The HypC/HybG/HupF family hydrogenase formation chaperone from the Parcubacteria group poses a mixed chemical problem. Its binding site spans a helix, strands and loops, where hydrophobic side chains lie among polar groups and exposed backbone. A binder must cover greasy surface while compensating any polar atoms it takes away from water.

Target sequence: MCISIPYKIIEVAEKTVKAEAGGEIKTLKLDVIEDQLMVGDFVLVQNDYAVTKISSKQADELIKLFG

Starting minibinder, 81 residues: SRAEKMRKLLKDIFKNIARNKGKKKDGAEEKIEKAKNLFKKDPRAGLFLLFDYAVDGYGEVAAEVVDQVSDEQLEKIPASS

Predicted structure:
């Protein structure tokens, strides 16, 4: 178990994306997410999976809660 | 209000996770009571338990807990600003 703070998409590939939070970069699998992701989008992450897309406003509010 | 804003935020997020991870409901009553009791003791720990529920496929159960906890309990979740 471990959901993380929101990650920002910095690179989109065919089956994965790269995302960044707090200076950490992760390569994320897209197996469970139905939304199409673009650079600049925010996602919640569990392990190596993008779990759901969230808005920038939601990301800001979650950072306040986790932070 | 802060509580209403927090409730909407968390419910929206847990339901979005449920769309991707599943909408399991087995043992829902037991999970809800466990989470509500944890919220009384430690609202931040309660919040993290709800995220654990959601990523395990119980996001709608987590959203139900958000509906059942009081406004006072939601406002006790610390803000980091």
């Amino acid at each position: 178990m471990c959901i993380s703070i929101p990650y920002k998409i910095i690179e989109v590939a065919e089956k994965t994306v790269k995302a960044e939070a707090g200076g950490e970069i992760k390569t994320l699998k897209l197996d469970v997410i139905e939304d199409q992701l673009m650079v600049g989008d925010f996602v919640l992450v569990q392990n190596d999976y993008a779990v759901t897309k969230i808005s920038s406003k939601q990301a800001d509010e979650l950072i306040k809660l986790f932070g | 209000s802060r509580a209403e804003k927090m409730r909407k935020l968390l419910k929206d997020i847990f339901k979005n996770i449920a769309r991707n991870k599943g909408k399991k409901k087995d043992g829902a009553e037991e999970k809800i009571e466990k989470a509500k009791n944890l919220f009384k003791k430690d609202p931040r720990a309660g919040l993290f338990l709800l995220f654990d529920y959601a990523v395990d496929g119980y996001g709608e159960v987590a959203a139900e807990v958000v509906d059942q906890v009081s406004d006072e309990q939601l406002e006790k979740i610390p803000a980091s600003s």

All structures and binding effects here come from evaluating computer-modelled complexes, and none is measured. Each candidate is made from the current lead, initially the starting design, and compared with it.

## Candidate 1

What does K21V do to binding?

Result: K21V is predicted to strengthen binding and is carried forward. In binder helix 1, Lys21 lies against target Val32 and Val51 and hydrogen-bonds to target Gln46, whereas valine only grazes Val51. The reduced contact does not explain the gain, though removing a charge from beside hydrophobic residues may help.

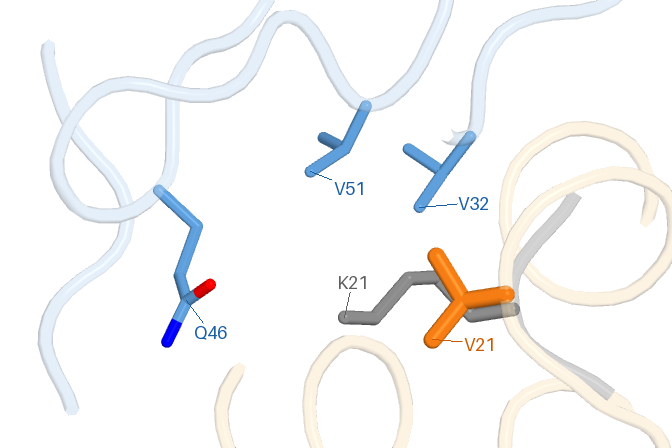
K21V near target Val32, Gln46 and Val51, with the old side chain gray, the new one orange and target residues blue. Each close-up shows one of several predicted models, with close polar atoms joined by dashes; the text counts only contacts that most of the models share.

## Candidate 2

How does N16Q/V55G/D56N/P78A compare with the current lead?

Result: The combination is predicted to be beneficial and becomes the current lead. In helix 1, binder Asn16 hardly reaches the target, but the longer Gln16 hydrogen-bonds to target Gln58 and the Lys53 backbone. The substitutions at 55 and 56 in helix 3 give up packing against target Gln46 and Met1, respectively, while loop position 78 stays peripheral. Glutamine's reach plausibly helps, but no substitution can be credited alone.

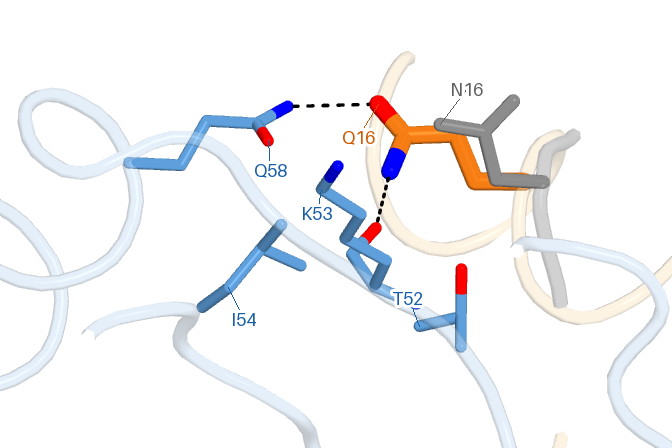
N16Q with target Thr52, Lys53, Ile54 and Gln58.

## Candidate 3

What is the effect of K8R/I77A?

Result: This pair is predicted to strengthen binding, and both substitutions are kept. Binder position 8 in helix 1 makes no lasting contact either way, and position 77 in helix 5 loses a faint touch on target Leu65. Elsewhere, binder Ile17 gains packing with target Leu44, binder Leu47 with target Leu65, and binder Arg44 gains a hydrogen bond to the target's Phe66 backbone. The benefit therefore seems indirect.

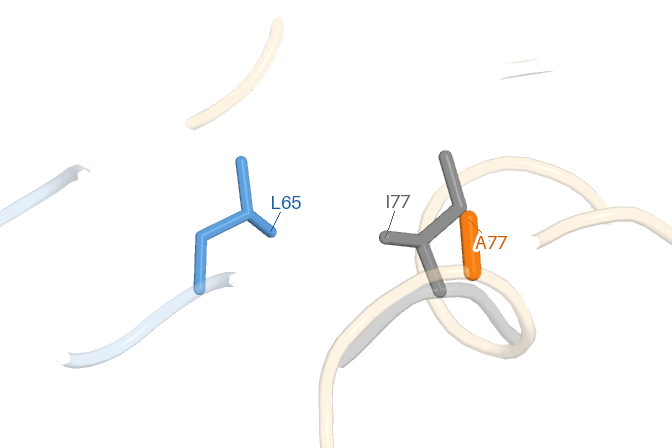
I77A beside target Leu65.

## Candidate 4

How does I17Y/F48W fare?

Result: It is predicted to be strongly deleterious, so the current lead stands. Binder Tyr17 in helix 1 trades target Ile3 for Val51, and binder Trp48 in helix 3 trades target Phe66 for Cys2. Binder Arg44 also lets go of Phe66. The larger rings may fit this hydrophobic patch poorly, although their effects cannot be separated.

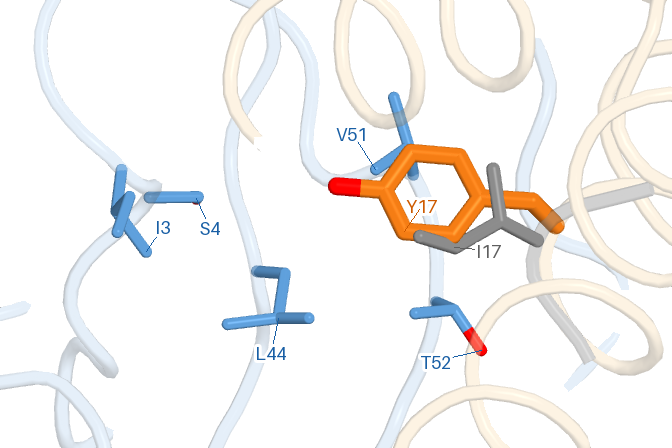
I17Y among target Ile3, Ser4, Leu44, Val51 and Thr52.

## Candidate 5

What follows from R44E?

Result: R44E is predicted to weaken binding and is dropped. From helix 3, binder Arg44 hydrogen-bonds to the backbone of target Leu65 and Phe66 and rests against Phe66. Glutamate keeps no stable contact, probably because it is shorter and cannot donate hydrogen bonds to the carbonyls at the end of the target helix.

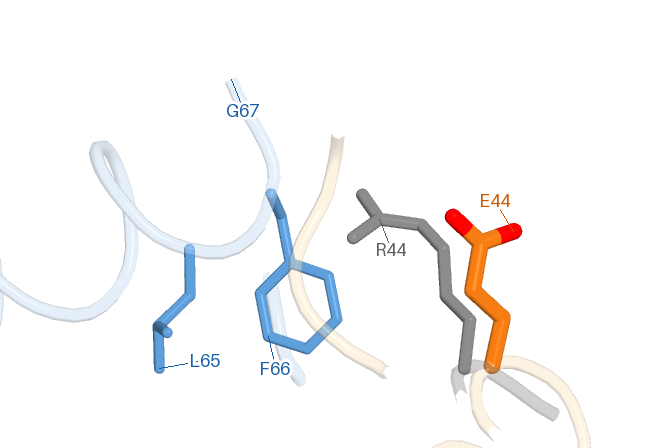
R44E with target Leu65, Phe66 and Gly67.

## Candidate 6

Does Q16V help or hinder?

Result: Q16V is predicted to weaken binding greatly and is not kept. Binder Val16 sits against target Thr52, but its side chain cannot replace glutamine's hydrogen bonds to target Gln58 and the Lys53 backbone. Even a new salt bridge between binder Arg19 and target Asp35 does not compensate, suggesting that position 16 needs polar reach.

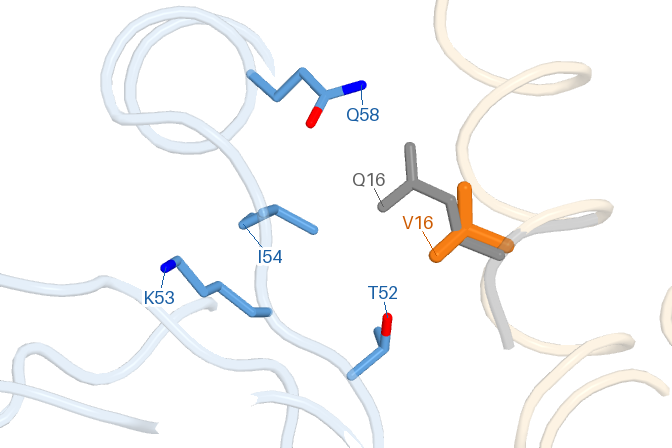
Q16V near target Thr52, Lys53, Ile54 and Gln58.

## Candidate 7

What happens with Q16S/R44Y/F51H/A79T?

Result: The set is predicted to be deleterious and is discarded. The binder shifts, with its Ser16 and Tyr44 finding different hydrogen-bond partners in target Thr52 and the Met1 backbone. In helix 3, binder His51 hydrogen-bonds to target Ser4 but lacks phenylalanine's packing on target Leu62 and Phe66. Binder loop residue 79 loses its backbone hydrogen bond to target Leu65. Any of these changes could contribute.

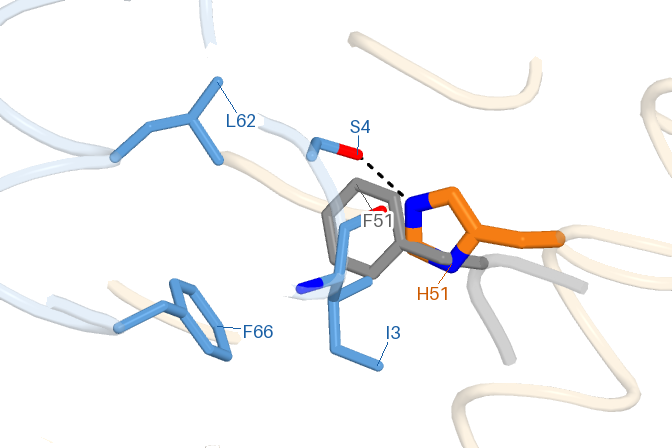
F51H among target Ile3, Ser4, Leu62 and Phe66.

## Candidate 8

How does binding respond to D12R/N20V?

Result: It is predicted to weaken sharply, and the current lead is unchanged. Beforehand, in helix 1, binder Asp12 brushes target Gln58 and binder Asn20 hydrogen-bonds to the target's Val51 backbone. A valine side chain cannot make that bond, but this candidate has no reliably modelled placement, so the cause remains uncertain.

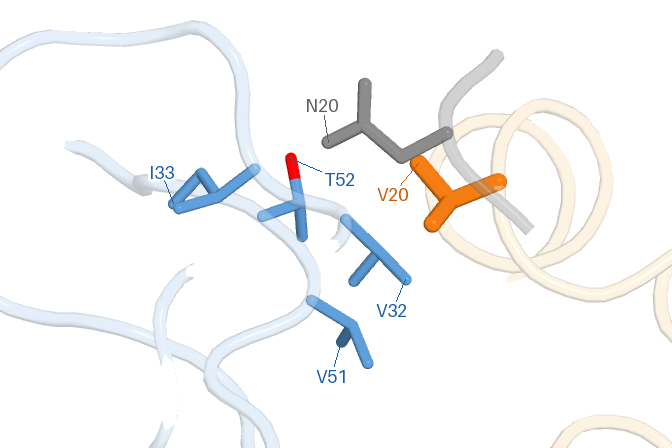
N20V with target Val32, Ile33, Val51 and Thr52.

## Candidate 9

What difference does R44K make?

Result: R44K is predicted to be deleterious, so arginine stays. Binder Lys44 keeps the positive charge, yet it only skims target Leu65 and loses the backbone hydrogen bonds. Taken with R44E, this suggests that charge alone is insufficient: arginine's flat guanidinium group can both bridge carbonyls and lie against target Phe66.

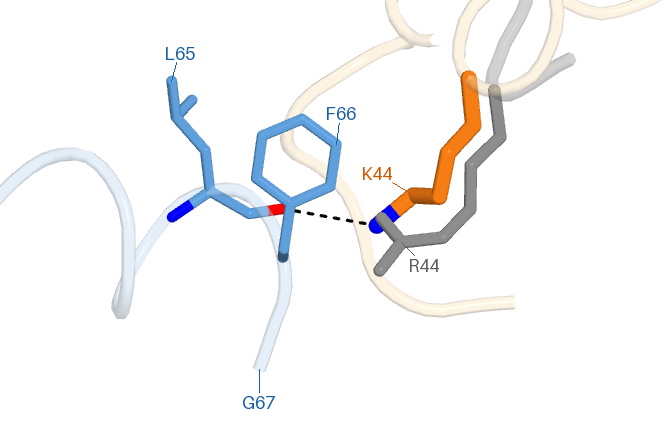
R44K beside target Leu65, Phe66 and Gly67.

## Candidate 10

Where does F48Q leave the design?

Result: This substitution is predicted to weaken binding and is set aside. Binder Phe48 nestles against target Met1 and Phe66, whereas glutamine makes only glancing contact with target Met1, Cys2 and Ile3. Since the candidate carrying tryptophan also loses Phe66, both hydrophobicity and size appear to matter here.

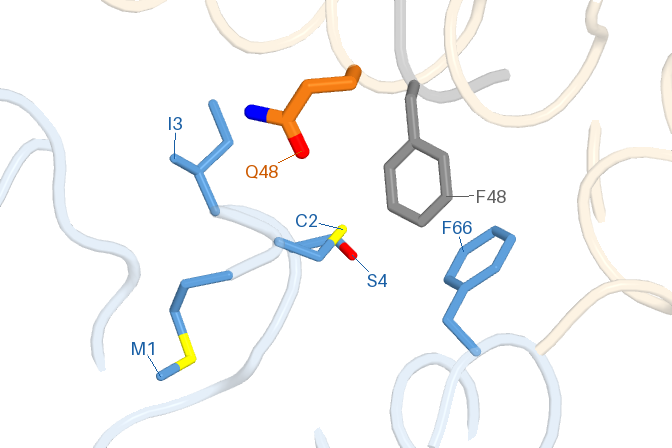
F48Q with target Met1, Cys2, Ile3, Ser4 and Phe66.

## Candidate 11

What comes of L9V/D12N?

Result: The pair is predicted to be highly deleterious, and neither substitution is kept. In helix 1, binder Leu9 spans target Gln58 and Glu61, but the shorter valine reaches only Glu61. Binder Asn12 loses aspartate's light contact with Gln58. Reduced reach and valine's lower helix propensity are possible causes, though neither substitution is tested alone.

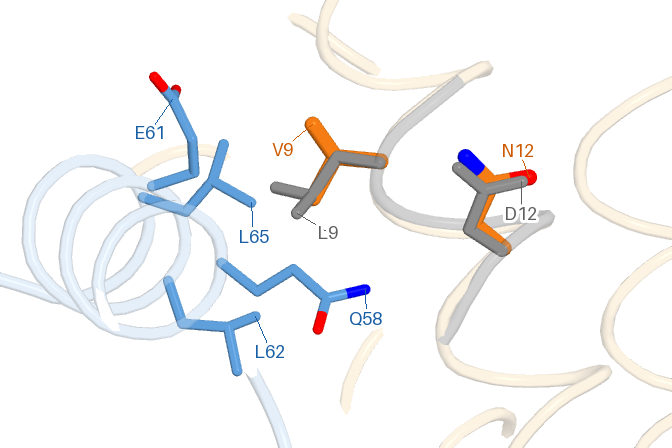
L9V/D12N near target Gln58, Glu61, Leu62 and Leu65.

## Candidate 12

How does L10Y/D12E/F48A/G55V perform?

Result: It is predicted to weaken binding substantially and is rejected. The binder settles differently, its Tyr10 and Glu12 hydrogen-bonding to target Ser4 and Gln58, respectively, and its Val55 meeting target Val32 and Val51. However, binder Ala48 no longer covers target Met1 and Phe66, binder Ile13 leaves target Leu62, and binder Ile17 leaves target Ile3 and Leu44. The new contacts apparently cannot repay this lost hydrophobic packing.

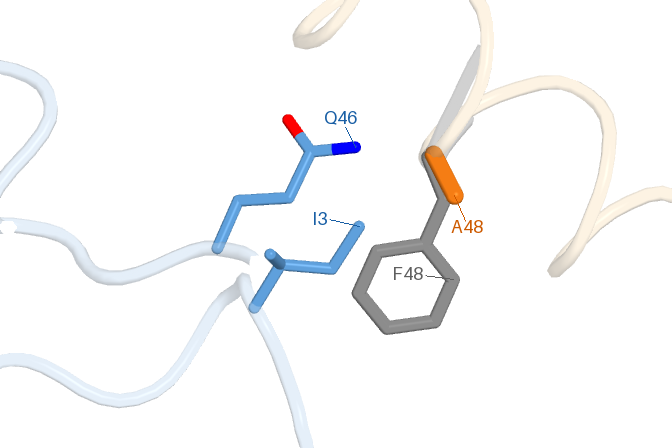
F48A with target Ile3 and Gln46, the old binder superimposed on the new pose.

## Candidate 13

What does A78I do?

Result: A78I is predicted to be strongly deleterious, so alanine remains. In the binder's terminal loop, Ile78 presses against target Leu65, which alanine scarcely meets. Meanwhile, binder Ile17, Leu47 and Phe51 lose packing with target Leu44, Phe66 and Ser4, respectively. Extra bulk at the rim may disturb the fit at the centre.

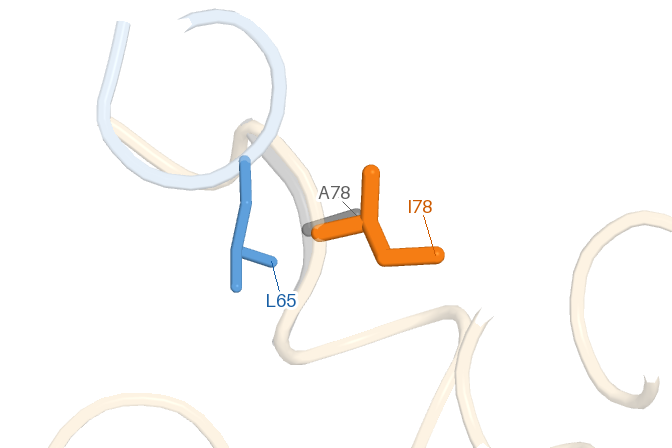
A78I beside target Leu65.

## Candidate 14

Which way does G55S/A79I move binding?

Result: The pair is predicted to weaken binding and goes no further. Binder Ser55 gains packing against target Gln46, but binder Ile79 loses the backbone-to-backbone hydrogen bond that Ala79 makes with target Leu65. A branched side chain might alter the loop's shape, although a cost from serine cannot be excluded.

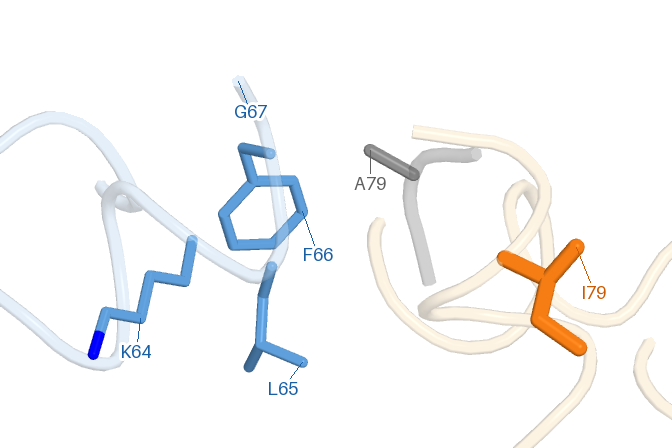
A79I with target Lys64, Leu65, Phe66 and Gly67.

## Candidate 15

What is the outcome of D52L?

Result: D52L is predicted to weaken binding greatly and is dropped. Binder Asp52 in helix 3 has no persistent target partner, while leucine lies against target Met1. Binder Ile17 loses target Leu44, but that also happens in milder setbacks, so the contacts do not explain the size of this one.

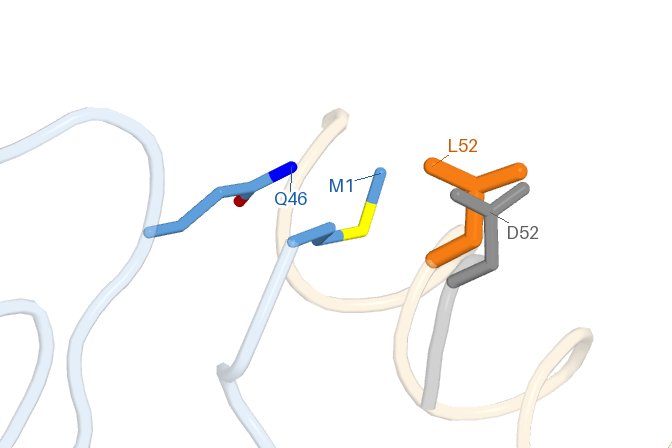
D52L near target Met1 and Gln46.

## Candidate 16

How does L10A/G55N compare?

Result: This candidate is predicted to be highly deleterious and is not adopted. In the current lead, binder Leu10 lightly touches target Leu65, and binder Gly55 just meets target Ile3 and Gln46. The altered binder cannot be placed with confidence, so contacts offer no explanation.

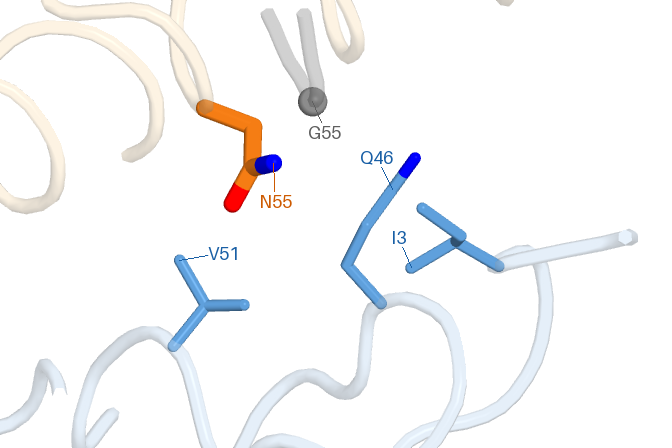
G55N with target Ile3, Gln46 and Val51.

## Candidate 17

What effect does I17T/R44M/L47D/A79W have?

Result: The set is predicted to weaken binding severely, and the current lead holds. Binder Trp79 packs against target Cys2, Ser4 and Phe66 and makes new hydrogen bonds. Yet binder Thr17 and Met44 largely disengage, and binder Asp47 in helix 3 gives up leucine's packing on target Leu65 and Phe66. Binder Phe48 and Phe51 lose Phe66 too. A charge beside this greasy patch is one likely cost among several.

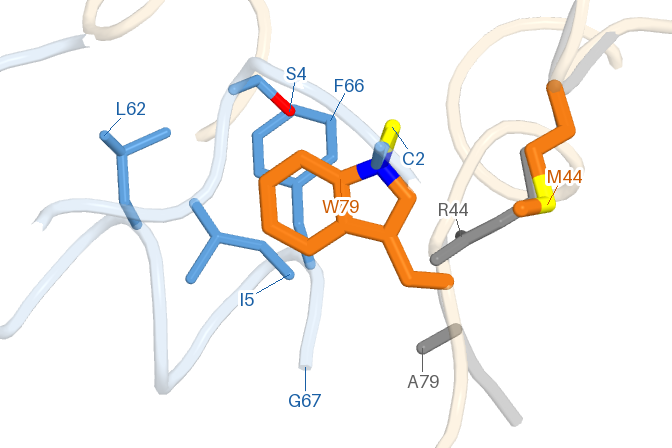
A79W/R44M with target Cys2, Ser4, Ile5, Leu62, Phe66 and Gly67, the old binder superimposed on the new pose.

## What this target wants

The best design overall is candidate 3, which carries K8R/N16Q/K21V/V55G/D56N/I77A/P78A and is predicted to bind far better than the starting design, with a confidently modelled interface.

Final sequence: SRAEKMRRLLKDIFKQIARNVGKKKDGAEEKIEKAKNLFKKDPRAGLFLLFDYAGNGYGEVAAEVVDQVSDEQLEKAAASS

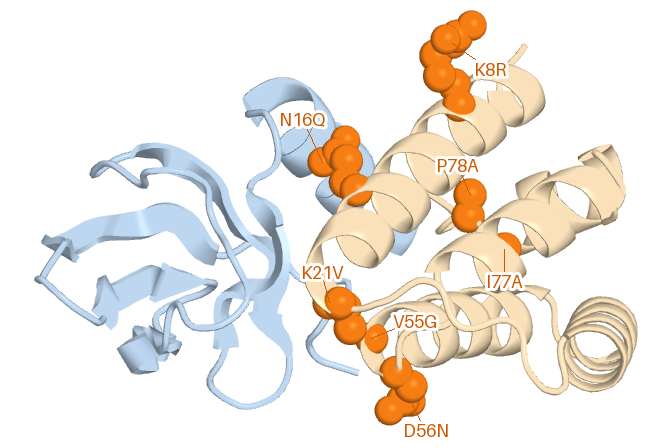
The final complex, with the target pale blue, the binder pale orange and side chains that differ from the start as orange spheres.

The predictions favor a closely fitted hydrophobic centre. Binder Leu47, Phe48 and Phe51 gather around target Phe66, while binder Ile17 covers target Ile3, Leu44 and Thr52. Binder Met6, Leu9 and Ile13 line the target helix.

Around that centre, they favor hydrogen bonds to the target backbone. Single substitutions support a long polar glutamine at binder position 16 and arginine at 44, where even lysine falls short. Binder Asn20 and the Ala79 backbone also bond to target backbone, though they are only changed in combinations. At the binder's rim, valine is preferred to lysine at 21, alanine to isoleucine at 78 and, less certainly, glycine to larger residues at 55.

The predictions argue against making the central hydrophobic residues polar or changing their size, adding bulk to the terminal loop, or replacing binder Asp52 with leucine. A new local contact is no assurance of better predicted binding when established packing is lost with it.